Designing a nanobody against a Paenibacillus stress protein

The target is a stress protein from Paenibacillus, possibly a single domain of it: MYEHLVLLKVKDSFTAEQREETVKKALAFKEEVPGILGISAGVIETENPQHKQGFALALRLTFEDKQACLHYDAHPAHQAFLKEVGPYIEEIIIADYPF

The starting nanobody, numbered sequentially like the target: QVQLQESGGGLVQAGGSLRLSCTASGRTSRVFVMGWFRQAPGKDREFVAAINWGGSIKDNAGSVKGRFTISRDNAKNTVYLQMNSLKPEDTAVYYCAAISGKVSGDEYYYAYWGQGTQVTVSS

The two are predicted to dock like this:
């Protein structure tokens, strides 16, 4: 199996409503993208600023294997998501690992 | 998995202008930040400027102070460096760099590097 973790720091202009909509779009990947075994996404509510580091959104995708994750990278649903959300992203952290 | 190709270097007189380009290919979804570093002969590699998808910019104002402008075309996976009012001190190999992280002036944050393009500014 292959895990794909993402943390997003977003511009202040990206509203609470836009953040919730982004979460919904990410969760919809389960239905749109082959090879996703599980998905979670959410608005980060970590209270301690030292732990949160200003990140606003988290995504976790569990793939069947690394190749499924690579196909996700190029998938039209993922590309549409990046085009829509990308202008508001200030920082991104990605962790990919096999398990 | 990501390839970067620079172009637009060359010889130019002091006071002149050049526009550098760098196009990313391969796994371009991992090219969140694109930027430029430069290295003059016998010197360490120096940060010039970087830009993310959203247009957030960091530059080395101390060395290029308003003379260089970084921009990006996300549809083409291409970053540009417009260099104006060029000085002999700007002579260097200019390297394109990329990462999926944050905009940074620290070269060790960058995962992907081009081969470089020579810029020579004559007096």
């Amino acid at each position: 199996m292959y895990e794909h973790l993402v943390l997003l720091k977003v511009k202040d202009s990206f509203t609470a409503e836009q953040r919730e909509e982004t979460v919904k779009k990410a969760l919809a990947f389960k239905e749109e993208v082959p090879g996703i075994l599980g998905i979670s996404a959410g608005v980060i509510e970590t209270e301690n600023p030292q732990h949160k580091q200003g990140f606003a959104l988290a995504l976790r995708l569990t793939f069947e294997d690394k190749q499924a994750c690579l196909h996700y990278d190029a998938h039209p649903a993922h590309q549409a998501f990046l085009k829509e959300v990308g202008p508001y992203i200030e920082e991104i952290i990605i962790a990919d690992y096999p398990f | 998995q990501v390839q970067l190709q620079e172009s637009g270097g060359g010889l130019v007189q002091a006071g002149g202008s050049l526009r550098l380009s760098c196009t990313a290919s391969g796994r371009t979804s991992r090219v969140f930040v694109m930027g430029w570093f430069r290295q003059a002969p016998g010197k360490d590699r120096e940060f010039v400027a970087a830009i993310n998808w959203g247009g957030s910019i960091k530059d080395n104002a101390g060395s290029v102070k308003g003379r260089f402008t970084i921009s990006r075309d996300n549809a083409k996976n291409t970053v540009y460096l417009q260099m104006n009012s060029l000085k002999p001190e700007d002579t260097a190999v200019y390297y394109c760099a990329a990462i999926s992280g944050k905009v940074s002036g620290d070269e060790y944050y960058y995962a992907y590097w081009g081969q470089g393009t020579q810029v020579t500014v004559s007096s």

Nothing here is measured, and all structures and outcomes are computed predictions.

1. Q: What happens when the binder's tryptophan 53 changes to tyrosine and serine 56 to threonine, both in CDR2? A: The modelled interaction gets much stronger. Trp53 lies against the target's helical Leu82 and Gly86, whereas the smaller Tyr53 ring covers Gly86 and Pro87, perhaps because aromatic rings stack well on proline. Thr56 keeps a hydroxyl and its hydrogen bond to the target's Glu90. Both changes carry forward into the template, the best design so far.

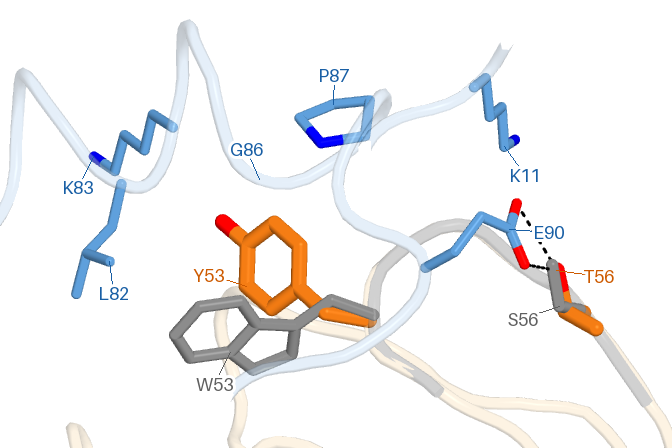
Tryptophan 53 to tyrosine and serine 56 to threonine near the target's Gly86, Pro87 and Glu90, with old side chains gray, new ones orange and target residues blue. Only one of the repeated predictions is pictured each time, with dashes for its possible hydrogen bonds; the text goes by what most predictions agree on, which may be fewer bonds.

2. Q: How does the template respond to arginine 30 to lysine, tyrosine 53 to isoleucine and glycine 101 to tyrosine? A: It ranks far worse, with no reliable binding position. In the template, CDR1's Arg30 forms salt bridges with the target's Asp73 and Asp96, and CDR3's Gly101 hydrogen-bonds, backbone to backbone, with the target's Ile92. Lysine may span two acids poorly, isoleucine lacks a ring for Pro87, and tyrosine may crowd the backbone pairing.

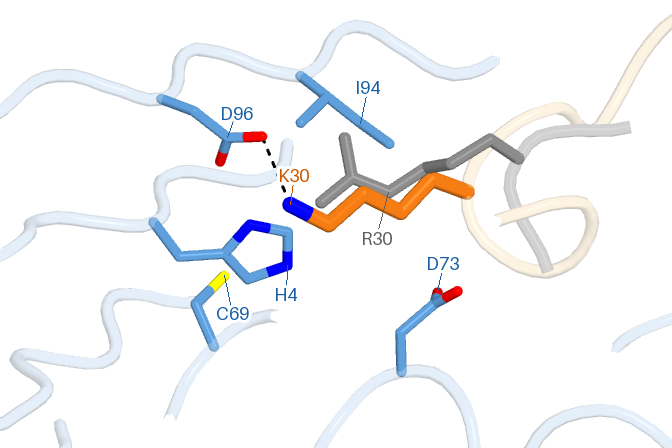
Arginine 30 to lysine beside the target's Asp73, Ile94 and Asp96.

3. Q: What about asparagine 52 to tyrosine with threonine 56 to tryptophan? A: By the model, this variant is much less likely to bind. The template's Asn52 only grazes the target's Ile89 and Glu90, while Thr56 hydrogen-bonds to Glu90. The variant cannot be placed with confidence, possibly because two large rings do not fit here.

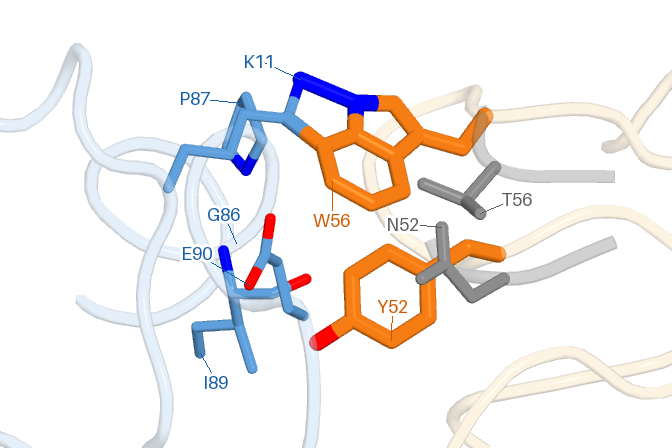
Asparagine 52 to tyrosine and threonine 56 to tryptophan near the target's Ile89 and Glu90.

4. Q: What follows from phenylalanine 32 to tyrosine and glycine 54 to serine? A: The design ranks far worse, and its pose becomes uncertain. The template's Phe32, in CDR1, rests on the target's Ile89, Glu90 and Ile92, and Gly54 makes a backbone hydrogen bond to the target's Lys11. Each change adds a hydroxyl, which can be costly if buried without a partner.

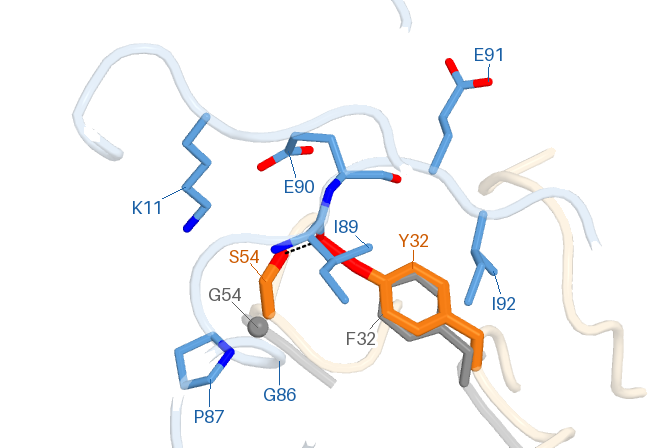
Phenylalanine 32 to tyrosine and glycine 54 to serine with the target's Lys11, Ile89 and Ile92.

5. Q: And if glycine 54 to serine comes with isoleucine 99 to asparagine and tyrosine 109 to aspartate? A: The result is expected to be a stronger binder. Ser54 keeps the bond to the target's Lys11, touches Pro87 and adds a hydrogen bond to the Ile89 backbone. Neither CDR3 position touches the target consistently, before or after, and CDR1 loses some packing on the target's Leu70, Asp73 and Ile94. The gain cannot be assigned to one change, but serine is tolerated, which casts suspicion on Tyr32 in trial 4. All three changes enter the template.

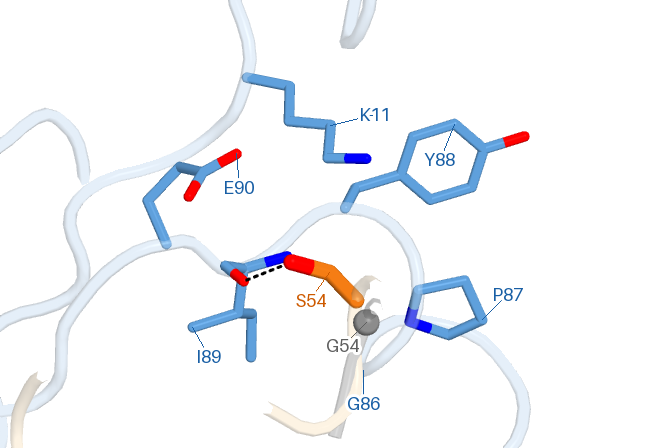
Glycine 54 to serine beside the target's Lys11, Pro87 and Ile89.

6. Q: What does serine 54 to glycine do alongside tyrosine 108 to glutamate? A: The ranking is about the same, so the template stays. Gly54 gives up the contacts with the target's Pro87 and Ile89 but keeps the backbone bond to Lys11. Position 108 has no lasting target contact either way. Serine's extra contacts may therefore be worth little.

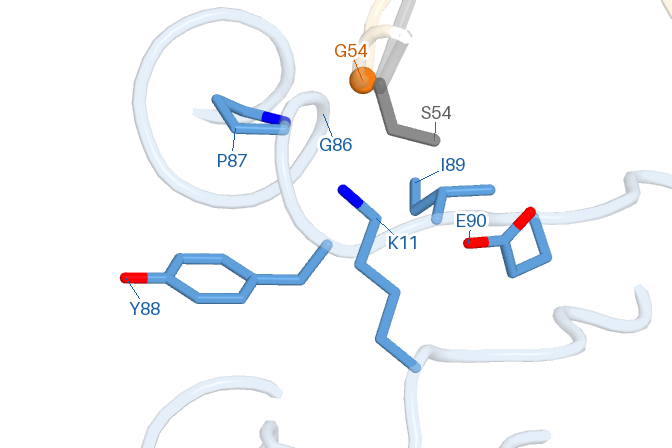
Serine 54 to glycine near the target's Lys11, Pro87 and Ile89.

7. Q: How do serine 29 to lysine and serine 54 to threonine fare? A: They are expected to make a much weaker binder, with no dependable pose. The template's Ser29 hydrogen-bonds to the target's Asp73. Lysine complements that charge but may be too long, while threonine's extra methyl could crowd the binder's position 54 against the target's Pro87 and Ile89.

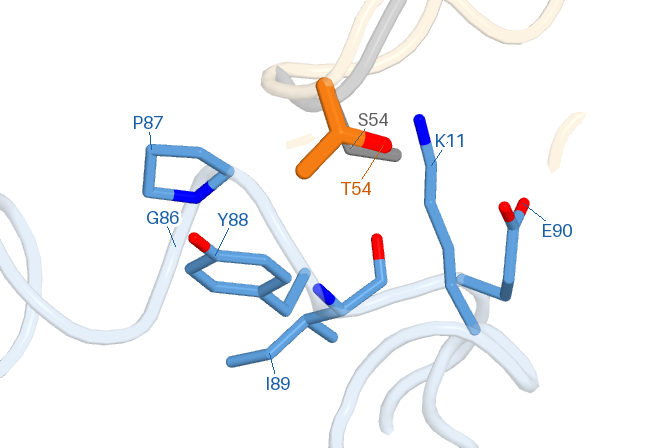
Serine 54 to threonine, overlaid on the template's pose, by the target's Pro87 and Ile89.

8. Q: What if serine 54 to glycine is paired with tyrosine 108 to serine? A: The modelled interaction hardly changes, and the template is retained. Gly54 again keeps only its bond to the target's Lys11. Ser108, like the tyrosine, makes no regular contact, so that side chain seems to matter little.

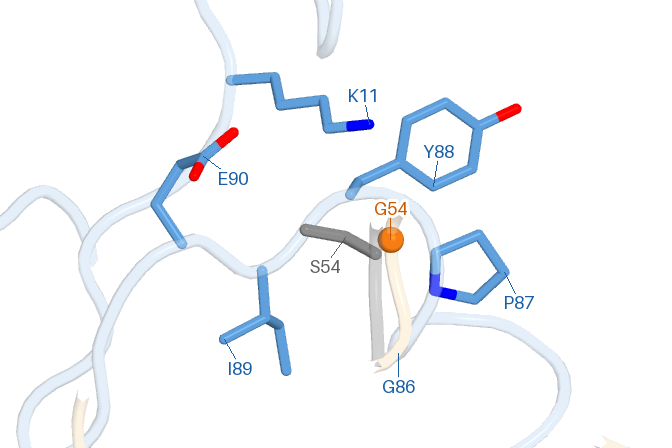
Serine 54 to glycine with the target's Lys11 and Gly86 through Glu90.

9. Q: Now consider serine 54 to glycine with threonine 56 to serine: what results? A: The variant is about as likely to bind, by the model, and is not adopted. Gly54 loses its contacts with the target's Pro87 and Ile89, while Ser56 bonds to Glu90 just as threonine does. Either small hydroxyl seems to serve, hinting that Tyr53 supplies most of the gain in trial 1.

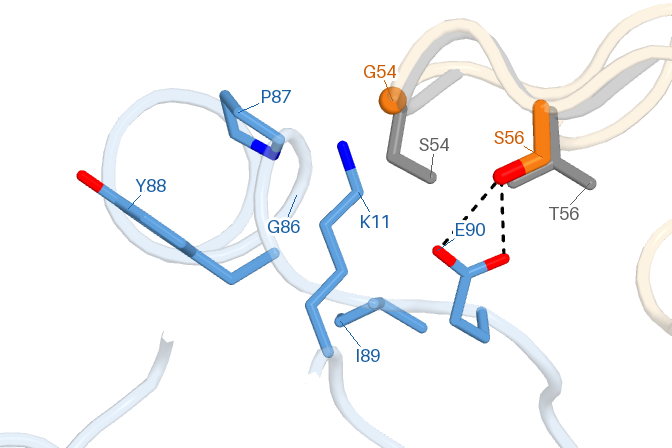
Serine 54 to glycine and threonine 56 to serine near the target's Lys11 and Glu90.

10. Q: Where do phenylalanine 32 to glycine and serine 54 to asparagine lead? A: The design ranks far worse and has no well-defined placement. Glycine removes the entire ring that covers the target's Ile89 and Ile92, presumably leaving a gap. Asparagine may also be too large for the spot Ser54 occupies beside the target's Pro87.

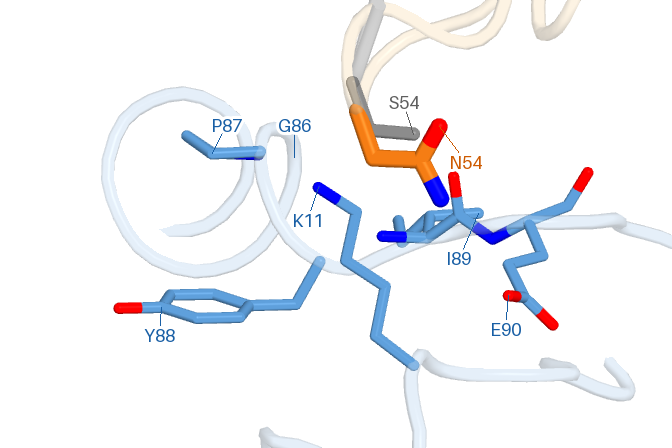
Serine 54 to asparagine beside the target's Lys11, Pro87 and Ile89.

11. Q: What is the effect of arginine 27 to glycine and serine 29 to valine, both in CDR1? A: By the model, the nanobody is more likely to bind. Arg27's salt bridge and Ser29's hydrogen bond to the target's Asp73 disappear, and Gly27 merely brushes that residue. Val29 instead sits against the target's helical His78. Arg30 keeps its bridge to Asp73 but loses the one to Asp96. Exposed polar bonds compete with water, so nonpolar packing may be worth more here. This pair joins the template.

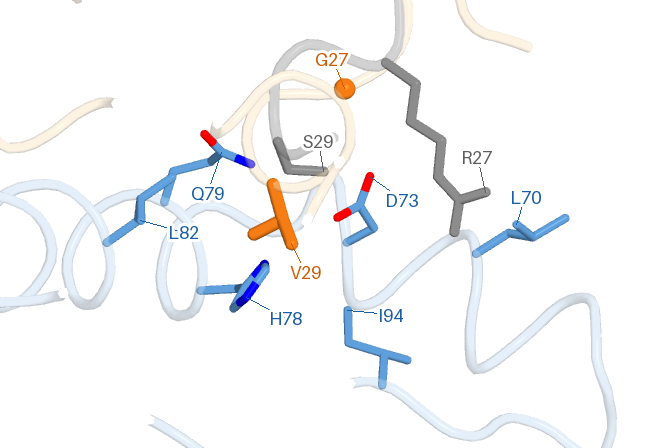
Arginine 27 to glycine and serine 29 to valine near the target's Asp73 and His78.

12. Q: What comes of arginine 30 to tyrosine, phenylalanine 32 to aspartate and lysine 102 to arginine? A: The modelled interaction gets much weaker, leaving the pose unresolved. Tyr30 cannot form a salt bridge with the target's Asp73, and Asp32 would bring negative charge to a site made of isoleucines and Glu90. Arg102 preserves the charge of Lys102, which lies along the target's Glu91, so it seems the mildest change.

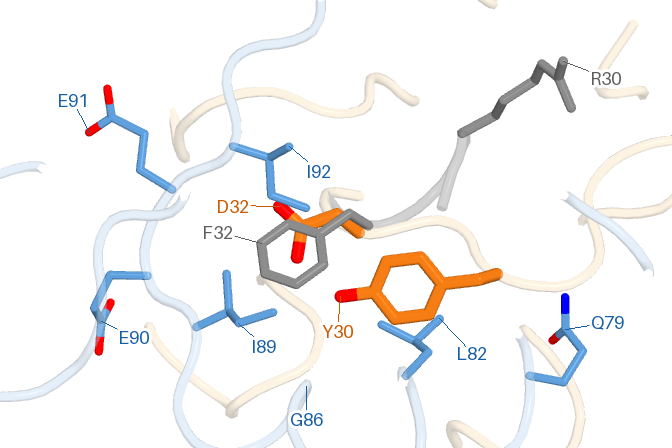
Arginine 30 to tyrosine and phenylalanine 32 to aspartate, overlaid on the template's pose, with the target's Leu82, Ile89 and Ile92.

13. Q: How about phenylalanine 32 to leucine with tyrosine 53 to serine? A: This variant is expected to be a far weaker binder, and no pose is convincing. The template's Tyr53 now spans the target's Leu82, Gly86 and Pro87, a surface serine is too small to cover. Leucine stays nonpolar but lacks Phe32's flat face. Losing both rings probably removes much of the packing.

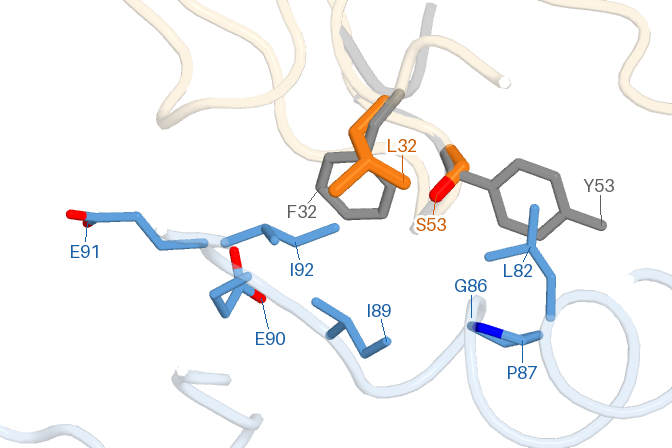
Phenylalanine 32 to leucine and tyrosine 53 to serine, overlaid on the template's pose, near the target's Pro87, Ile89 and Ile92.

14. Q: What happens with phenylalanine 32 to glutamate and serine 100 to phenylalanine? A: Binding becomes much less likely, by the model, which finds no trustworthy arrangement. Glu32 would replace nonpolar packing with a charge next to the target's Glu90. The template's Ser100, in CDR3, only skims the target's Ile92 and Ile94, and a ring there does not compensate.

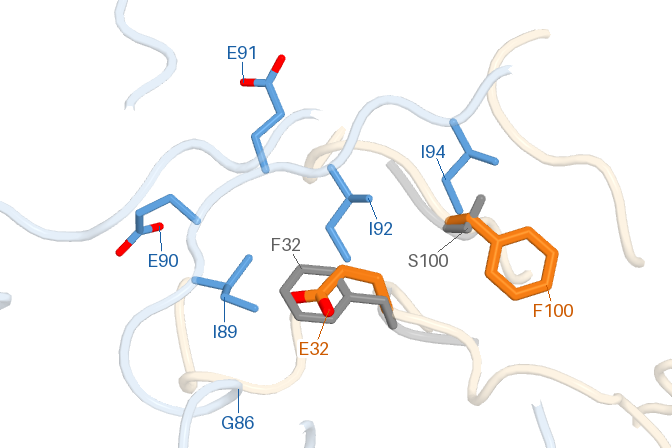
Phenylalanine 32 to glutamate and serine 100 to phenylalanine, overlaid on the template's pose, by the target's Glu90, Ile92 and Ile94.

15. Q: What do arginine 30 to isoleucine and lysine 102 to threonine bring? A: The design ranks far worse. Ile30 leaves the target's Asp73 for Leu82 and Lys83, while Thr102 still touches Glu91. The binder's Thr28 now meets Asp73, but Val29 loses the target's His78, Thr56 its bond to Glu90, and Gly101 its pairing with Ile92. Such scattered losses suggest that the binder shifts, perhaps for want of Arg30's salt bridge.

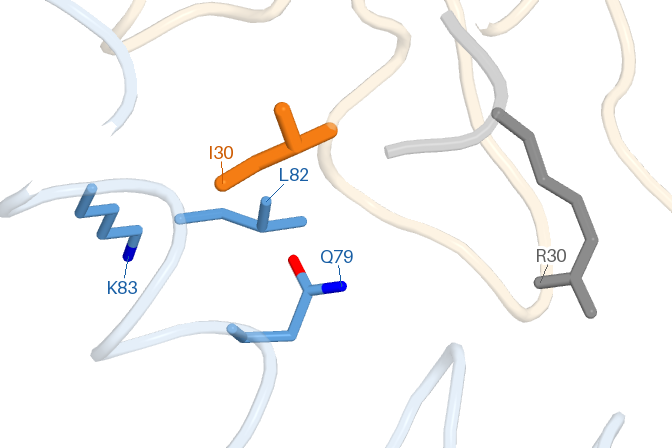
Arginine 30 to isoleucine near the target's Gln79, Leu82 and Lys83, with the template overlaid on the variant's pose.

16. Q: How does valine 29 to alanine perform with serine 54 to glycine? A: The modelled interaction gets weaker. Ala29 only grazes the target's Asp73, His78 and Leu82, whereas valine packs against His78. Gly54 keeps just its bond to the target's Lys11, and the binder's Phe32 loses contact with Glu90. Since designs with Gly54 hold level in trials 6, 8 and 9, the smaller side chain at 29 is the likelier cause.

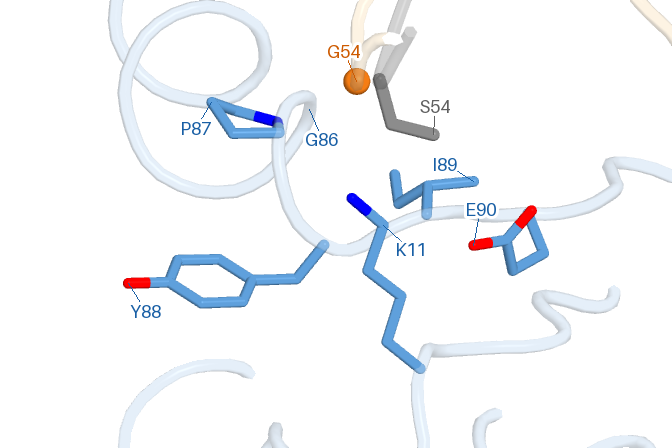
Serine 54 to glycine next to the target's Lys11, Pro87 and Ile89.

17. Q: What is the result of phenylalanine 32 to leucine with serine 100 to arginine? A: A much weaker binder is expected, without a settled pose. Leucine may fill Phe32's site poorly, and arginine would put a long, charged side chain where Ser100 lightly meets the target's Ile92 and Ile94. Every replacement of Phe32 accompanies a large drop, though none is tested alone.

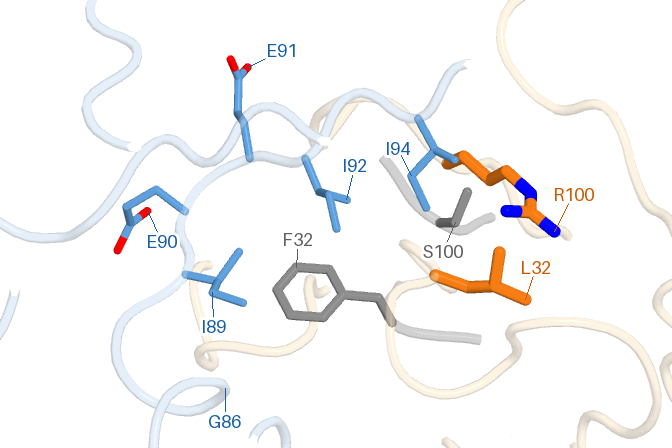
Phenylalanine 32 to leucine and serine 100 to arginine with the target's Ile89, Ile92 and Ile94.

The best design carries the changes from trials 1, 5 and 11, has a confidently predicted interface and ranks far better than the start: QVQLQESGGGLVQAGGSLRLSCTASGGTVRVFVMGWFRQAPGKDREFVAAINYSGTIKDNAGSVKGRFTISRDNAKNTVYLQMNSLKPEDTAVYYCAANSGKVSGDEYDYAYWGQGTQVTVSS

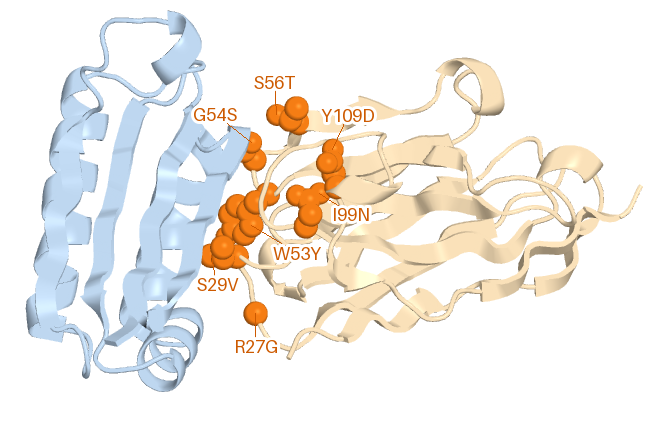
The whole final complex, with the target pale blue, the binder pale orange and side chains that differ from the start as orange spheres.

The predictions favor two aromatic anchors on the binder: phenylalanine at 32 against the target's Ile89, Glu90 and Ile92, and tyrosine at 53 over Leu82, Gly86 and Pro87. In CDR1 they favor valine at 29 on the target's His78 and arginine at 30 paired with Asp73, while arginine at 27 appears dispensable. CDR2 otherwise suits small residues: asparagine at 52 for the target's Glu90 backbone, serine or glycine at 54 for Lys11, and threonine or serine at 56 for Glu90. In CDR3, the favored design keeps Gly101 paired with the target's Ile92 backbone and Lys102 along Glu91.

The predictions disfavor replacing the binder's Phe32 or Arg30, removing the ring at 53, shrinking Val29, and adding bulk at 52, 54, 56, 100 or 101. Because these changes come in combinations, each warning is an inference about the individual position.